Designing a nanobody against a DUF4183 domain-containing protein from Paenibacillus

A surface crowded with lysine and arginine poses an awkward problem. These side chains are long, mobile and comfortable in water, so a binder has to repay them for whatever freedom and solvation it takes away. The site in question, on a DUF4183 domain-containing protein from Paenibacillus, spread such residues across strands and loops, with a few uncharged ones between them.

The target sequence was: MVGGVIHIRARASLDLTSCKPEKKKKRKSTKAEYVSKTCFFYAISDGDKRCYTEADRTKGYGVQSIPDPETVTFTQVFINGVLQPSTLYRINKGEIIIISKDVPDKGVPIIVQSIRIYKRRLGRG

The starting nanobody (VHH) was: QVQLVESGGALVQPGGSLRLSCAASGFPLGEYDSRWYRQAPGKEREWVAGMDDYDGDTSYEDSVKGRFTISRDDARNTVYLQMNSLKPEDTAVYYCNVDGFFEYWGQGTQVTVSS

Folding the sequences together gives this model.
């Protein structure tokens, strides 16, 4: 699908609010039942390599890791800022393997985002 | 290198006080839920106290409520457990735990409450 912006405001003066969630009512602040945490890995394609390990990380962006996918809720991969379908890569603990037909061009950023969602636990562990 | 190091465990008389420390290196504690657990000989490990990373809210096991206080010093990247009015049943190895994207445990520090 070409990524054109939908410019149709079929009822711009009437429906502007219908494209935005209505605020229900002002609520007391409550602590979210679930929390999410993220871990990142950043690398730059060399134009040839398909397998990136944690040693390939772009330095300077703090703690980086590619966790075992079975230990996180889900993983997303971005190449040149574009979210990749999971059929185009494989993730194992400590590595990502690019399996798309073409390798990313030299200089293109590769980002692995790992997300852990868990129920908030201040009580018994 | 990520590390949690507990300290401050000692032998103390009933009614005494003790402060445990859990120093973290390699990551900022403020991004993690902080917890203390303890394990007495022959028993399962049990949760003792916790501090939420979201708002710093604290919670305690019923048997220690009012006697123990969890706190955190962000400048020193350290979590504490202040234990007052200690009882023989508080005798255990105390473990620091932090839970966020990763979960880390300390090695444990021995607290013994005995005459």
């Amino acid at each position: 699908m070409v990524g054109g912006v939908i410019h149709i405001r079929a009822r711009a003066s009437l429906d502007l609010t219908s494209c935005k969630p209505e605020k229900k009512k002002k609520r007391k602040s409550t602590k979210a039942e679930y929390v999410s945490k993220t871990c990142f890995f950043y690398a730059i394609s060399d134009g040839d390599k398909r397998c990136y390990t944690e040693a390939d990380r772009t330095k300077g962006y703090g703690v980086q890791s590619i966790p075992d996918p079975e230990t996180v809720t889900f993983t997303q991969v971005f190449i040149n800022g574009v979210l990749q379908p999971s059929t185009l890569y494989r993730i194992n603990k400590g590595e990502i393997i690019i399996i798309s037909k073409d390798v990313p061009d030299k200089g293109v950023p590769i980002i692995v985002q790992s997300i852990r969602i868990y129920k908030r636990r201040l009580g018994r562990g | 290198q990520v590390q949690l190091v507990e300290s401050g465990g000692a032998l103390v008389q009933p009614g005494g006080s003790l402060r445990l420390s859990c120093a973290a290196s390699g990551f900022p504690l403020g991004e993690y839920d902080s917890r203390w657990y303890r394990q007495a000989p022959g028993k399962e490990r049990e949760w003792v106290a916790g501090m939420d990373d979201y708002d710093g809210d604290t919670s305690y096991e019923d048997s220690v409520k009012g006697r123990f206080t969890i706190s955190r010093d962000d400048a020193r990247n350290t979590v504490y457990l202040q234990m007052n009015s200690l009882k023989p049943e508080d005798t255990a190895v105390y473990y620091c735990n932090v839970d966020g994207f990763f979960e880390y445990w300390g090695q444990g520090t021995q607290v013994t409450v005995s005459s």

Residues are numbered sequentially along each chain, with no antibody numbering scheme. All structures and binding outcomes here came from computer prediction, and none was measured in the lab. Each mutant was built on and compared with the baseline, meaning the best design up to that point. The starting nanobody had no reliably predicted position on the target.

Glutamate in place of Tyr54, in the binder's CDR2, left the ranking essentially unchanged. An acid might be expected to suit a basic surface, but neither version docked convincingly, so there were no contacts to interpret. The baseline kept its tyrosine.

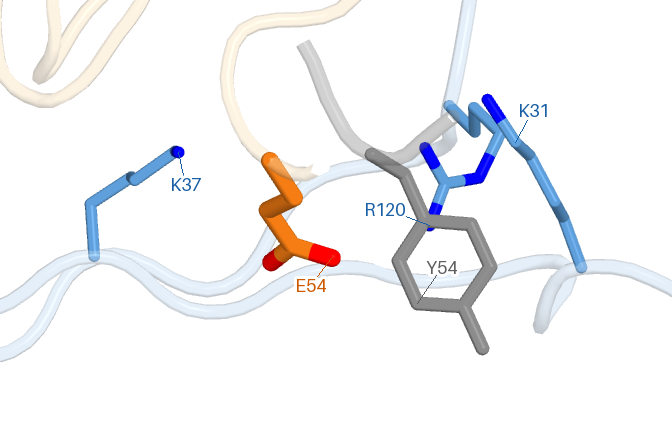
Glutamate in place of Tyr54, with the old side chain gray, the new one orange, and target residues Lys31, Lys37 and Arg120 blue. Only one of the repeated predictions is pictured each time, with dashes for its possible hydrogen bonds; only those that persist from model to model count as bonds in the text.

Methionine in place of Phe101, in CDR3, made predicted binding stronger. The nanobody now settled into a defined position, with Met101 lying against the target's Lys37, Thr38, Cys39, Ser114 and Arg116. A flexible, nonpolar chain could plausibly follow this strand surface, including the hydrocarbon stems of the basic residues, more closely than a rigid ring. This mutant became the baseline.

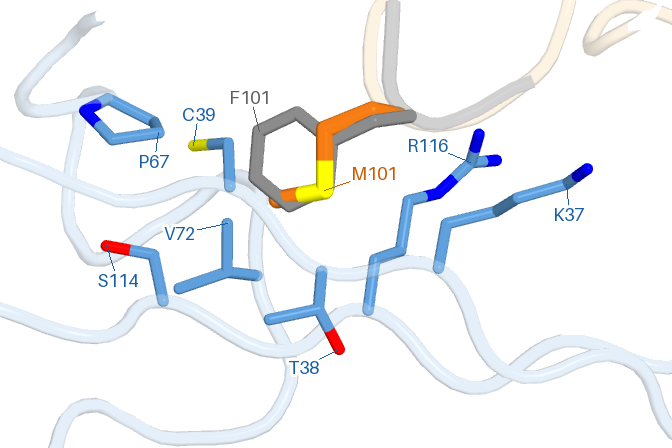
Methionine in place of Phe101, with target residues including Lys37, Thr38, Cys39, Ser114 and Arg116.

With glutamine in place of Asp52, in CDR2, the design ranked lower. The aspartate had formed salt bridges with the target's Lys31 and Arg120, whereas glutamine merely rested against Arg120. The binder's Tyr54 also lost touch with both residues. A new salt bridge from the binder's Asp33 to Arg120 apparently did not compensate, and Asp52 stayed.

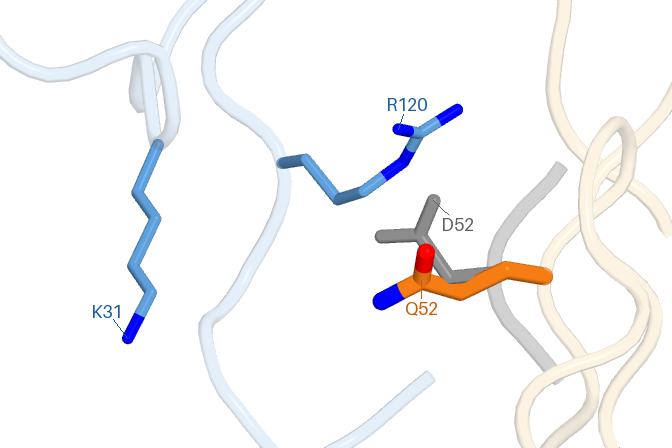
Glutamine in place of Asp52, with target residues Lys31 and Arg120.

Glutamine in place of Met101 brought a large predicted loss. The CDR3 packing against the target's strands gave way to an uncertain placement of the whole nanobody. Glutamine resembles methionine in length and flexibility, so its polar amide was the likely trouble, being costly to bury without suitable partners. Methionine was retained.

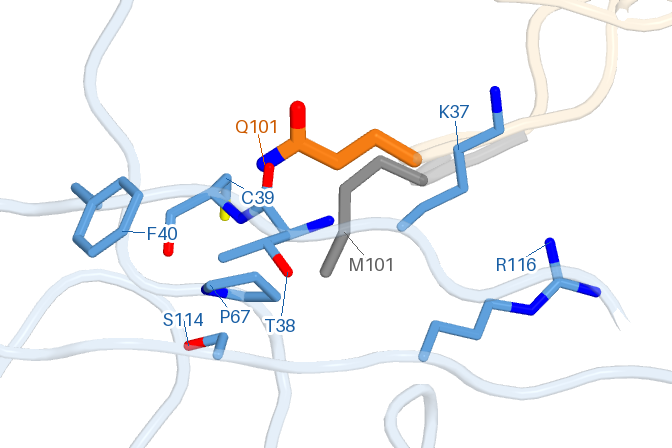
Glutamine in place of Met101, overlaid on the earlier design's pose, with target residues including Lys37, Thr38, Cys39 and Ser114.

Threonine in place of Asp55 in CDR2, together with phenylalanine in place of Met101 in CDR3, ranked far lower. The baseline had a salt bridge from Asp55 to the target's Lys31, along with the methionine packing, but the mutant could not be placed with confidence. Phenylalanine's earlier showing made it a suspect, though the threonine may also have contributed. Neither was kept.

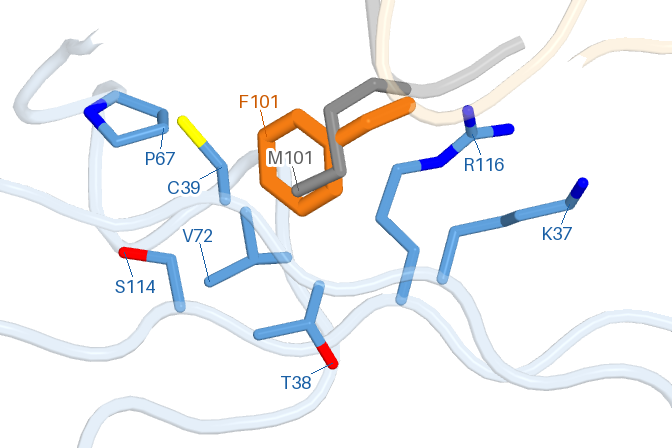
Phenylalanine in place of Met101, with target residues including Lys37, Cys39, Ser114 and Arg116.

Phenylalanine in place of Met101 and leucine in place of Phe102, both in CDR3, made predicted binding much weaker. Phe102 had rested on the target's Pro67, a common pairing of rings, and after the double change no dependable complex emerged. Since Phe101 was again present, this said little about leucine itself. The baseline stood.

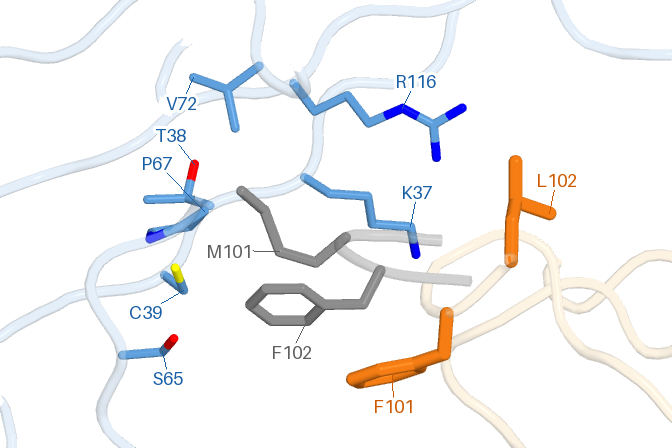
Phenylalanine and leucine in place of Met101 and Phe102, overlaid on the earlier design's pose, with target residues including Lys37, Cys39 and Pro67.

Lysine in place of Asp52 gave a predicted gain. The nanobody shifted, and this CDR2 position exchanged its salt bridges to the target's Lys31 and Arg120 for one to the target's Glu33. The lysine also lay along Arg120 and Leu122, despite sharing the arginine's charge. The binder's Tyr54, Asp55 and Asp57 let go of Lys31, while its Asp33 paired with Arg120 and its framework Trp47 met Leu122. Reaching an acid on this basic surface, with a stem long enough to pack, probably made the exchange worthwhile. Lys52 entered the baseline.

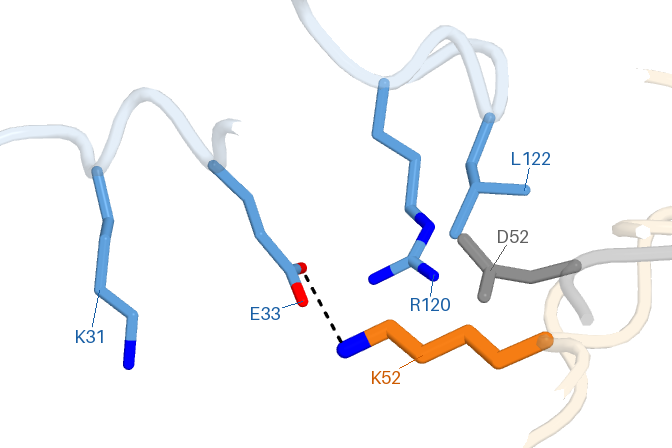
Lysine in place of Asp52, with target residues Lys31, Glu33, Arg120 and Leu122.

The next mutant had glutamine in place of Asp33 and tryptophan in place of Arg35 in CDR1, glutamate in place of Asp53 in CDR2, and tyrosine in place of Gly100 in CDR3. Its predicted affinity was far lower. In the baseline, Asp33 had paired with the target's Arg120, and Asp53 with Lys37 and Arg120. Arg35 had hydrogen bonded to the backbone of the target's Arg121, and the Gly100 backbone to Arg116. The mutant had no trustworthy binding position. Lost charge pairing or added bulk could have been responsible, but no single substitution could be blamed, and all were dropped.

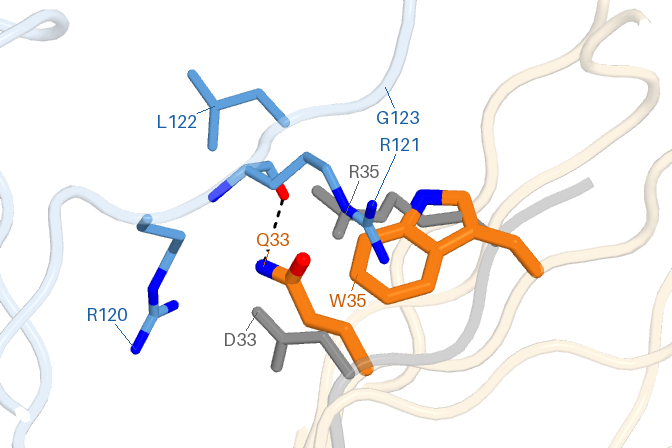
Glutamine and tryptophan in place of Asp33 and Arg35, with target residues Arg120, Arg121, Leu122 and Gly123.

Tyrosine in place of Arg35 in CDR1, combined with aspartate in place of Ser59 in CDR2, ranked higher. Tyrosine preserved the packing and backbone hydrogen bond to the target's Arg121 while removing a positive charge from beside it. The binder's Tyr37 and Asn97 gained hydrogen bonds to that arginine, and Trp47 gained one to its backbone. Asp59 sat against the target's Leu122 and Gly123, where serine had only grazed Leu122. Relief of repulsion was a plausible cause, although this mutant alone could not divide the credit. Both substitutions were carried forward.

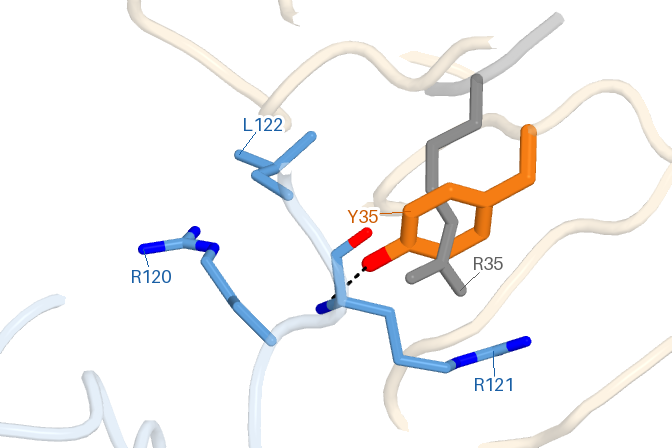
Tyrosine in place of Arg35, with target residues Arg120, Arg121 and Leu122.

Glutamate in place of each of Asp53, Tyr54 and Asp57 in CDR2, and of Asp99 in CDR3, raised predicted affinity. Glu53 kept the salt bridge to the target's Lys37 but gave up Arg120. Glu54 picked up Arg120, at the price of approaching the target's Glu33, whereas the tyrosine had only brushed Lys37. Position 57 stayed marginal, and the binder's Trp47 lost its packing on Leu122. Glu99 retained the salt bridges to the target's Arg116 and Arg121 and the contact with Tyr118, moved its other packing from Arg121 to Arg116, and added a backbone hydrogen bond to Tyr118. The acids may have been better distributed among their partners, but the gain belonged to the set, which became the baseline.

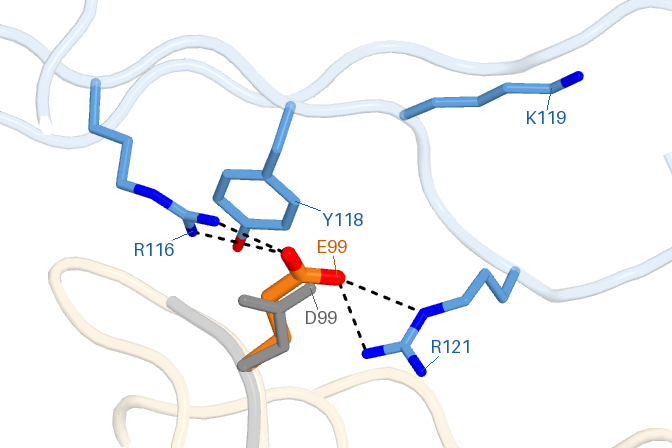
Glutamate in place of Asp99, with target residues Arg116, Tyr118, Lys119 and Arg121.

Proline in place of Tyr35 ranked far lower. The CDR1 tyrosine had packed against the target's Arg121 and bonded to its backbone, and with proline the docking became uncertain. Proline lacks the reach and hydrogen bond donor of tyrosine or arginine, and may also have distorted the binder's backbone. It was discarded.

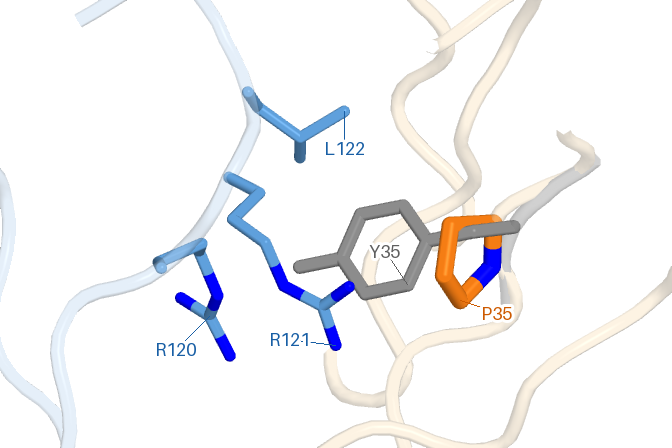
Proline in place of Tyr35, overlaid on the earlier design's pose, with target residues Arg120, Arg121 and Leu122.

Valine in place of Met51, in CDR2, made no real difference to predicted binding. Either side chain only skimmed the target's Leu122, so the position seemed peripheral. A little added packing between the binder's Asp59 and the target's Gly123 brought no clear benefit, and Met51 remained.

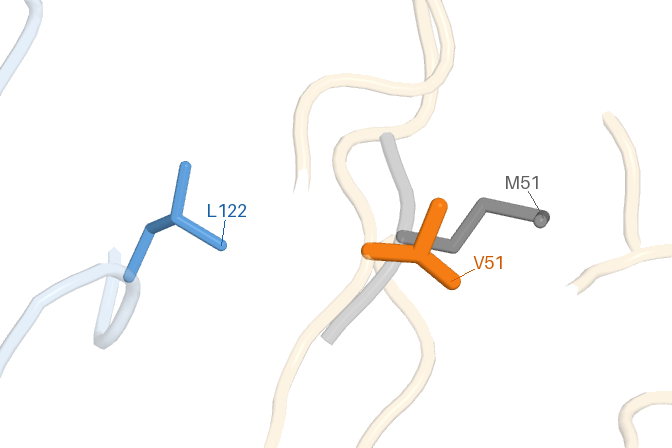
Valine in place of Met51, with target residue Leu122.

With leucine in place of Gly100, in CDR3, predicted affinity fell sharply. Glycine had hydrogen bonded through its backbone to the target's Arg116, and the mutant found no settled position. That close approach may have left no room for a side chain, or required a backbone shape that favors glycine. Either reading also fitted the earlier mutant containing Tyr100. Glycine stayed.

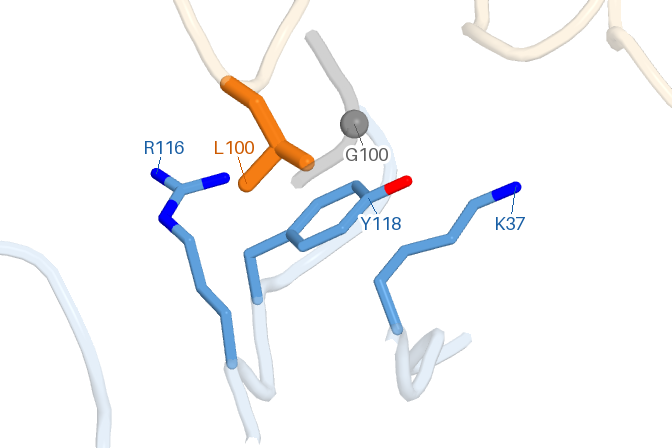
Leucine in place of Gly100, overlaid on the earlier design's pose, with target residues Lys37, Arg116 and Tyr118.

Aspartate in place of Asn97, in CDR3, produced a large predicted loss. Asparagine had hydrogen bonded to the target's Arg121, so an acid might have promised a salt bridge, yet no reliable complex was predicted. The contacts did not explain this. Possibly another charge was hard to accommodate with the binder's Glu99 already serving that arginine. Asn97 was kept.

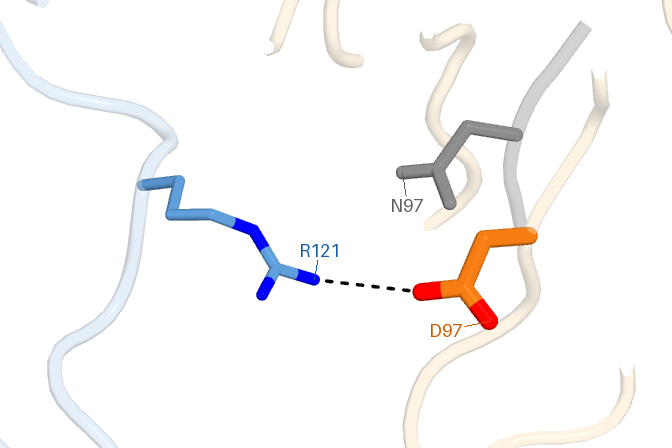
Aspartate in place of Asn97, with target residue Arg121.

Arginine in place of Tyr35 made predicted binding weaker. It still packed on the target's Arg121 and bonded to its backbone, but the like charges were neighbors again, and the hydrogen bonds from the binder's Tyr37, Trp47 and Asn97 disappeared. Trp47 did gain a contact with the target's Gly123. Because Asp59 remained, this reversal showed that tyrosine mattered in its own right, probably by letting Arg121 settle among those partners. Tyr35 held its place.

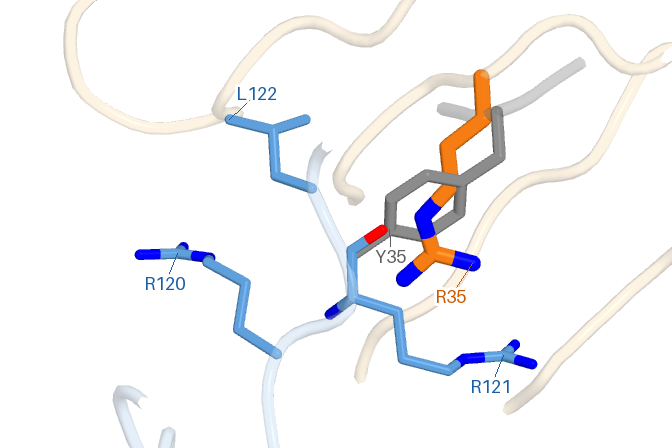
Arginine in place of Tyr35, with target residues Arg120, Arg121 and Leu122.

Arginine in place of Lys52 ranked about level with the baseline. It reproduced the salt bridge to the target's Glu33 and the packing along Arg120 and Leu122, suggesting that either long, positive side chain could serve this CDR2 position. Lysine was retained.

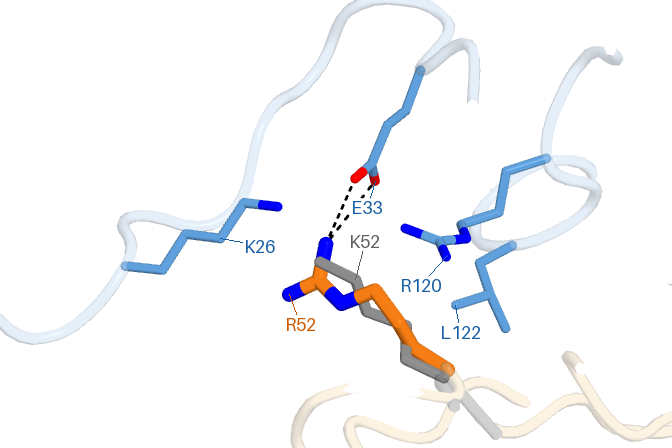
Arginine in place of Lys52, with target residues Lys26, Glu33, Arg120 and Leu122.

For tyrosine in place of Lys52, predicted binding was much weaker. The ring packed against the target's Lys31, Arg120 and Leu122, but the salt bridge to the target's Glu33 was gone. The binder's Trp47 also lost its bond to the Arg121 backbone, while gaining contact with Gly123. As with glutamine earlier, packing seemed a poor replacement for a charge pair, even though like charges were no longer close here. Lys52 stayed.

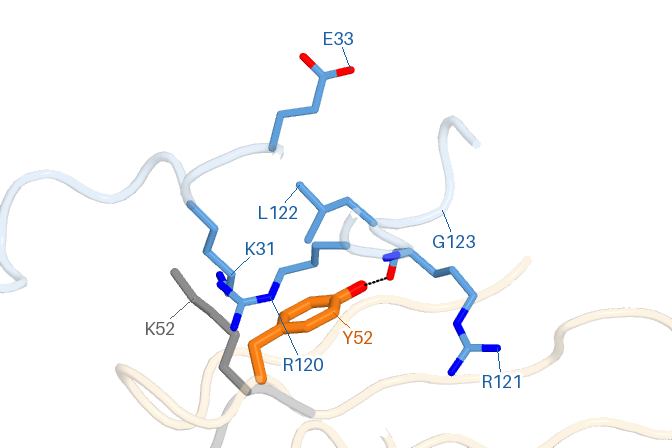
Tyrosine in place of Lys52, with target residues including Lys31, Glu33, Arg120 and Leu122.

Glutamine in place of the binder's Glu31, in CDR1, left predicted affinity about where it was. Both residues hydrogen bonded to the target's Lys37 through their own backbone, which probably made the side chain's charge unimportant. The baseline was unchanged.

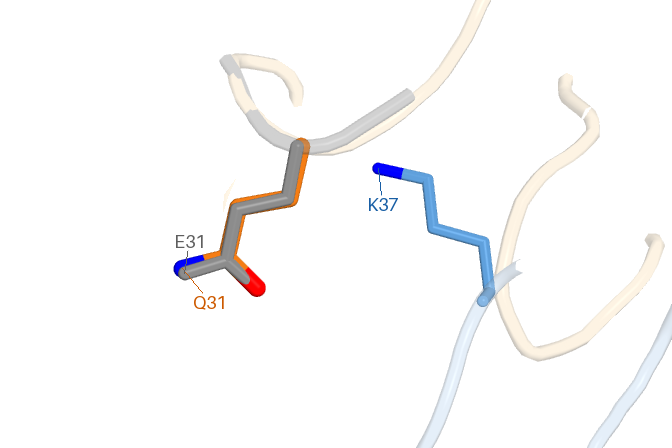
Glutamine in place of the binder's Glu31, with target residue Lys37.

The best design overall carried Tyr35, Lys52, Glu53, Glu54, Glu57, Asp59, Glu99 and Met101. It ranked far higher than the starting nanobody and had a confidently predicted interface.

Its sequence was: QVQLVESGGALVQPGGSLRLSCAASGFPLGEYDSYWYRQAPGKEREWVAGMKEEDGETDYEDSVKGRFTISRDDARNTVYLQMNSLKPEDTAVYYCNVEGMFEYWGQGTQVTVSS

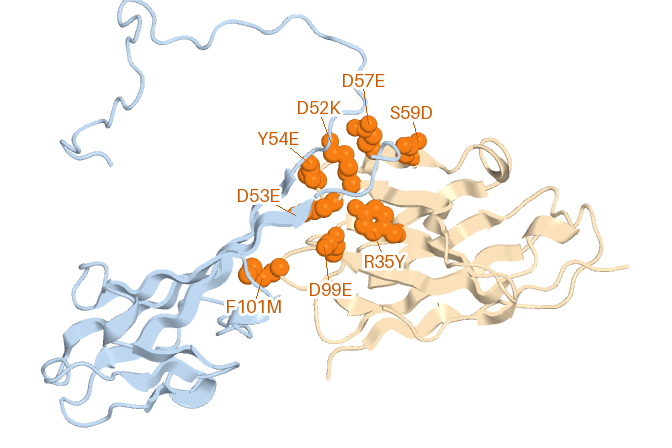
The final complex, with the target pale blue, the binder pale orange, and side chains that differ from the start as orange spheres.

For this target, the predictions favored a CDR3 with flexible, nonpolar methionine at 101 against the strands around the target's Cys39, and glycine at 100 beside Arg116. The neighboring Phe102 rested on the target's Pro67. Around the target's Arg121 they favored neutral hydrogen bonding partners, namely the binder's Tyr35, Tyr37, Trp47 and Asn97, with Glu99 and Glu103 supplying negative charge. The binder's Asp33 and Glu54 paired with the target's Arg120, Glu53 paired with Lys37, and Asp59 bonded to the Gly123 backbone, although none of these was shown to help on its own. Position 52 did best with lysine or arginine reaching the target's Glu33, while positions 31 and 51 tolerated conservative changes.

The predictions argued against phenylalanine or glutamine at binder position 101, bulk at 100, arginine or proline at 35, neutral residues at 52, and aspartate at 97. Basic as the site was, they favored giving each charge a specific partner over simply making the binder more acidic.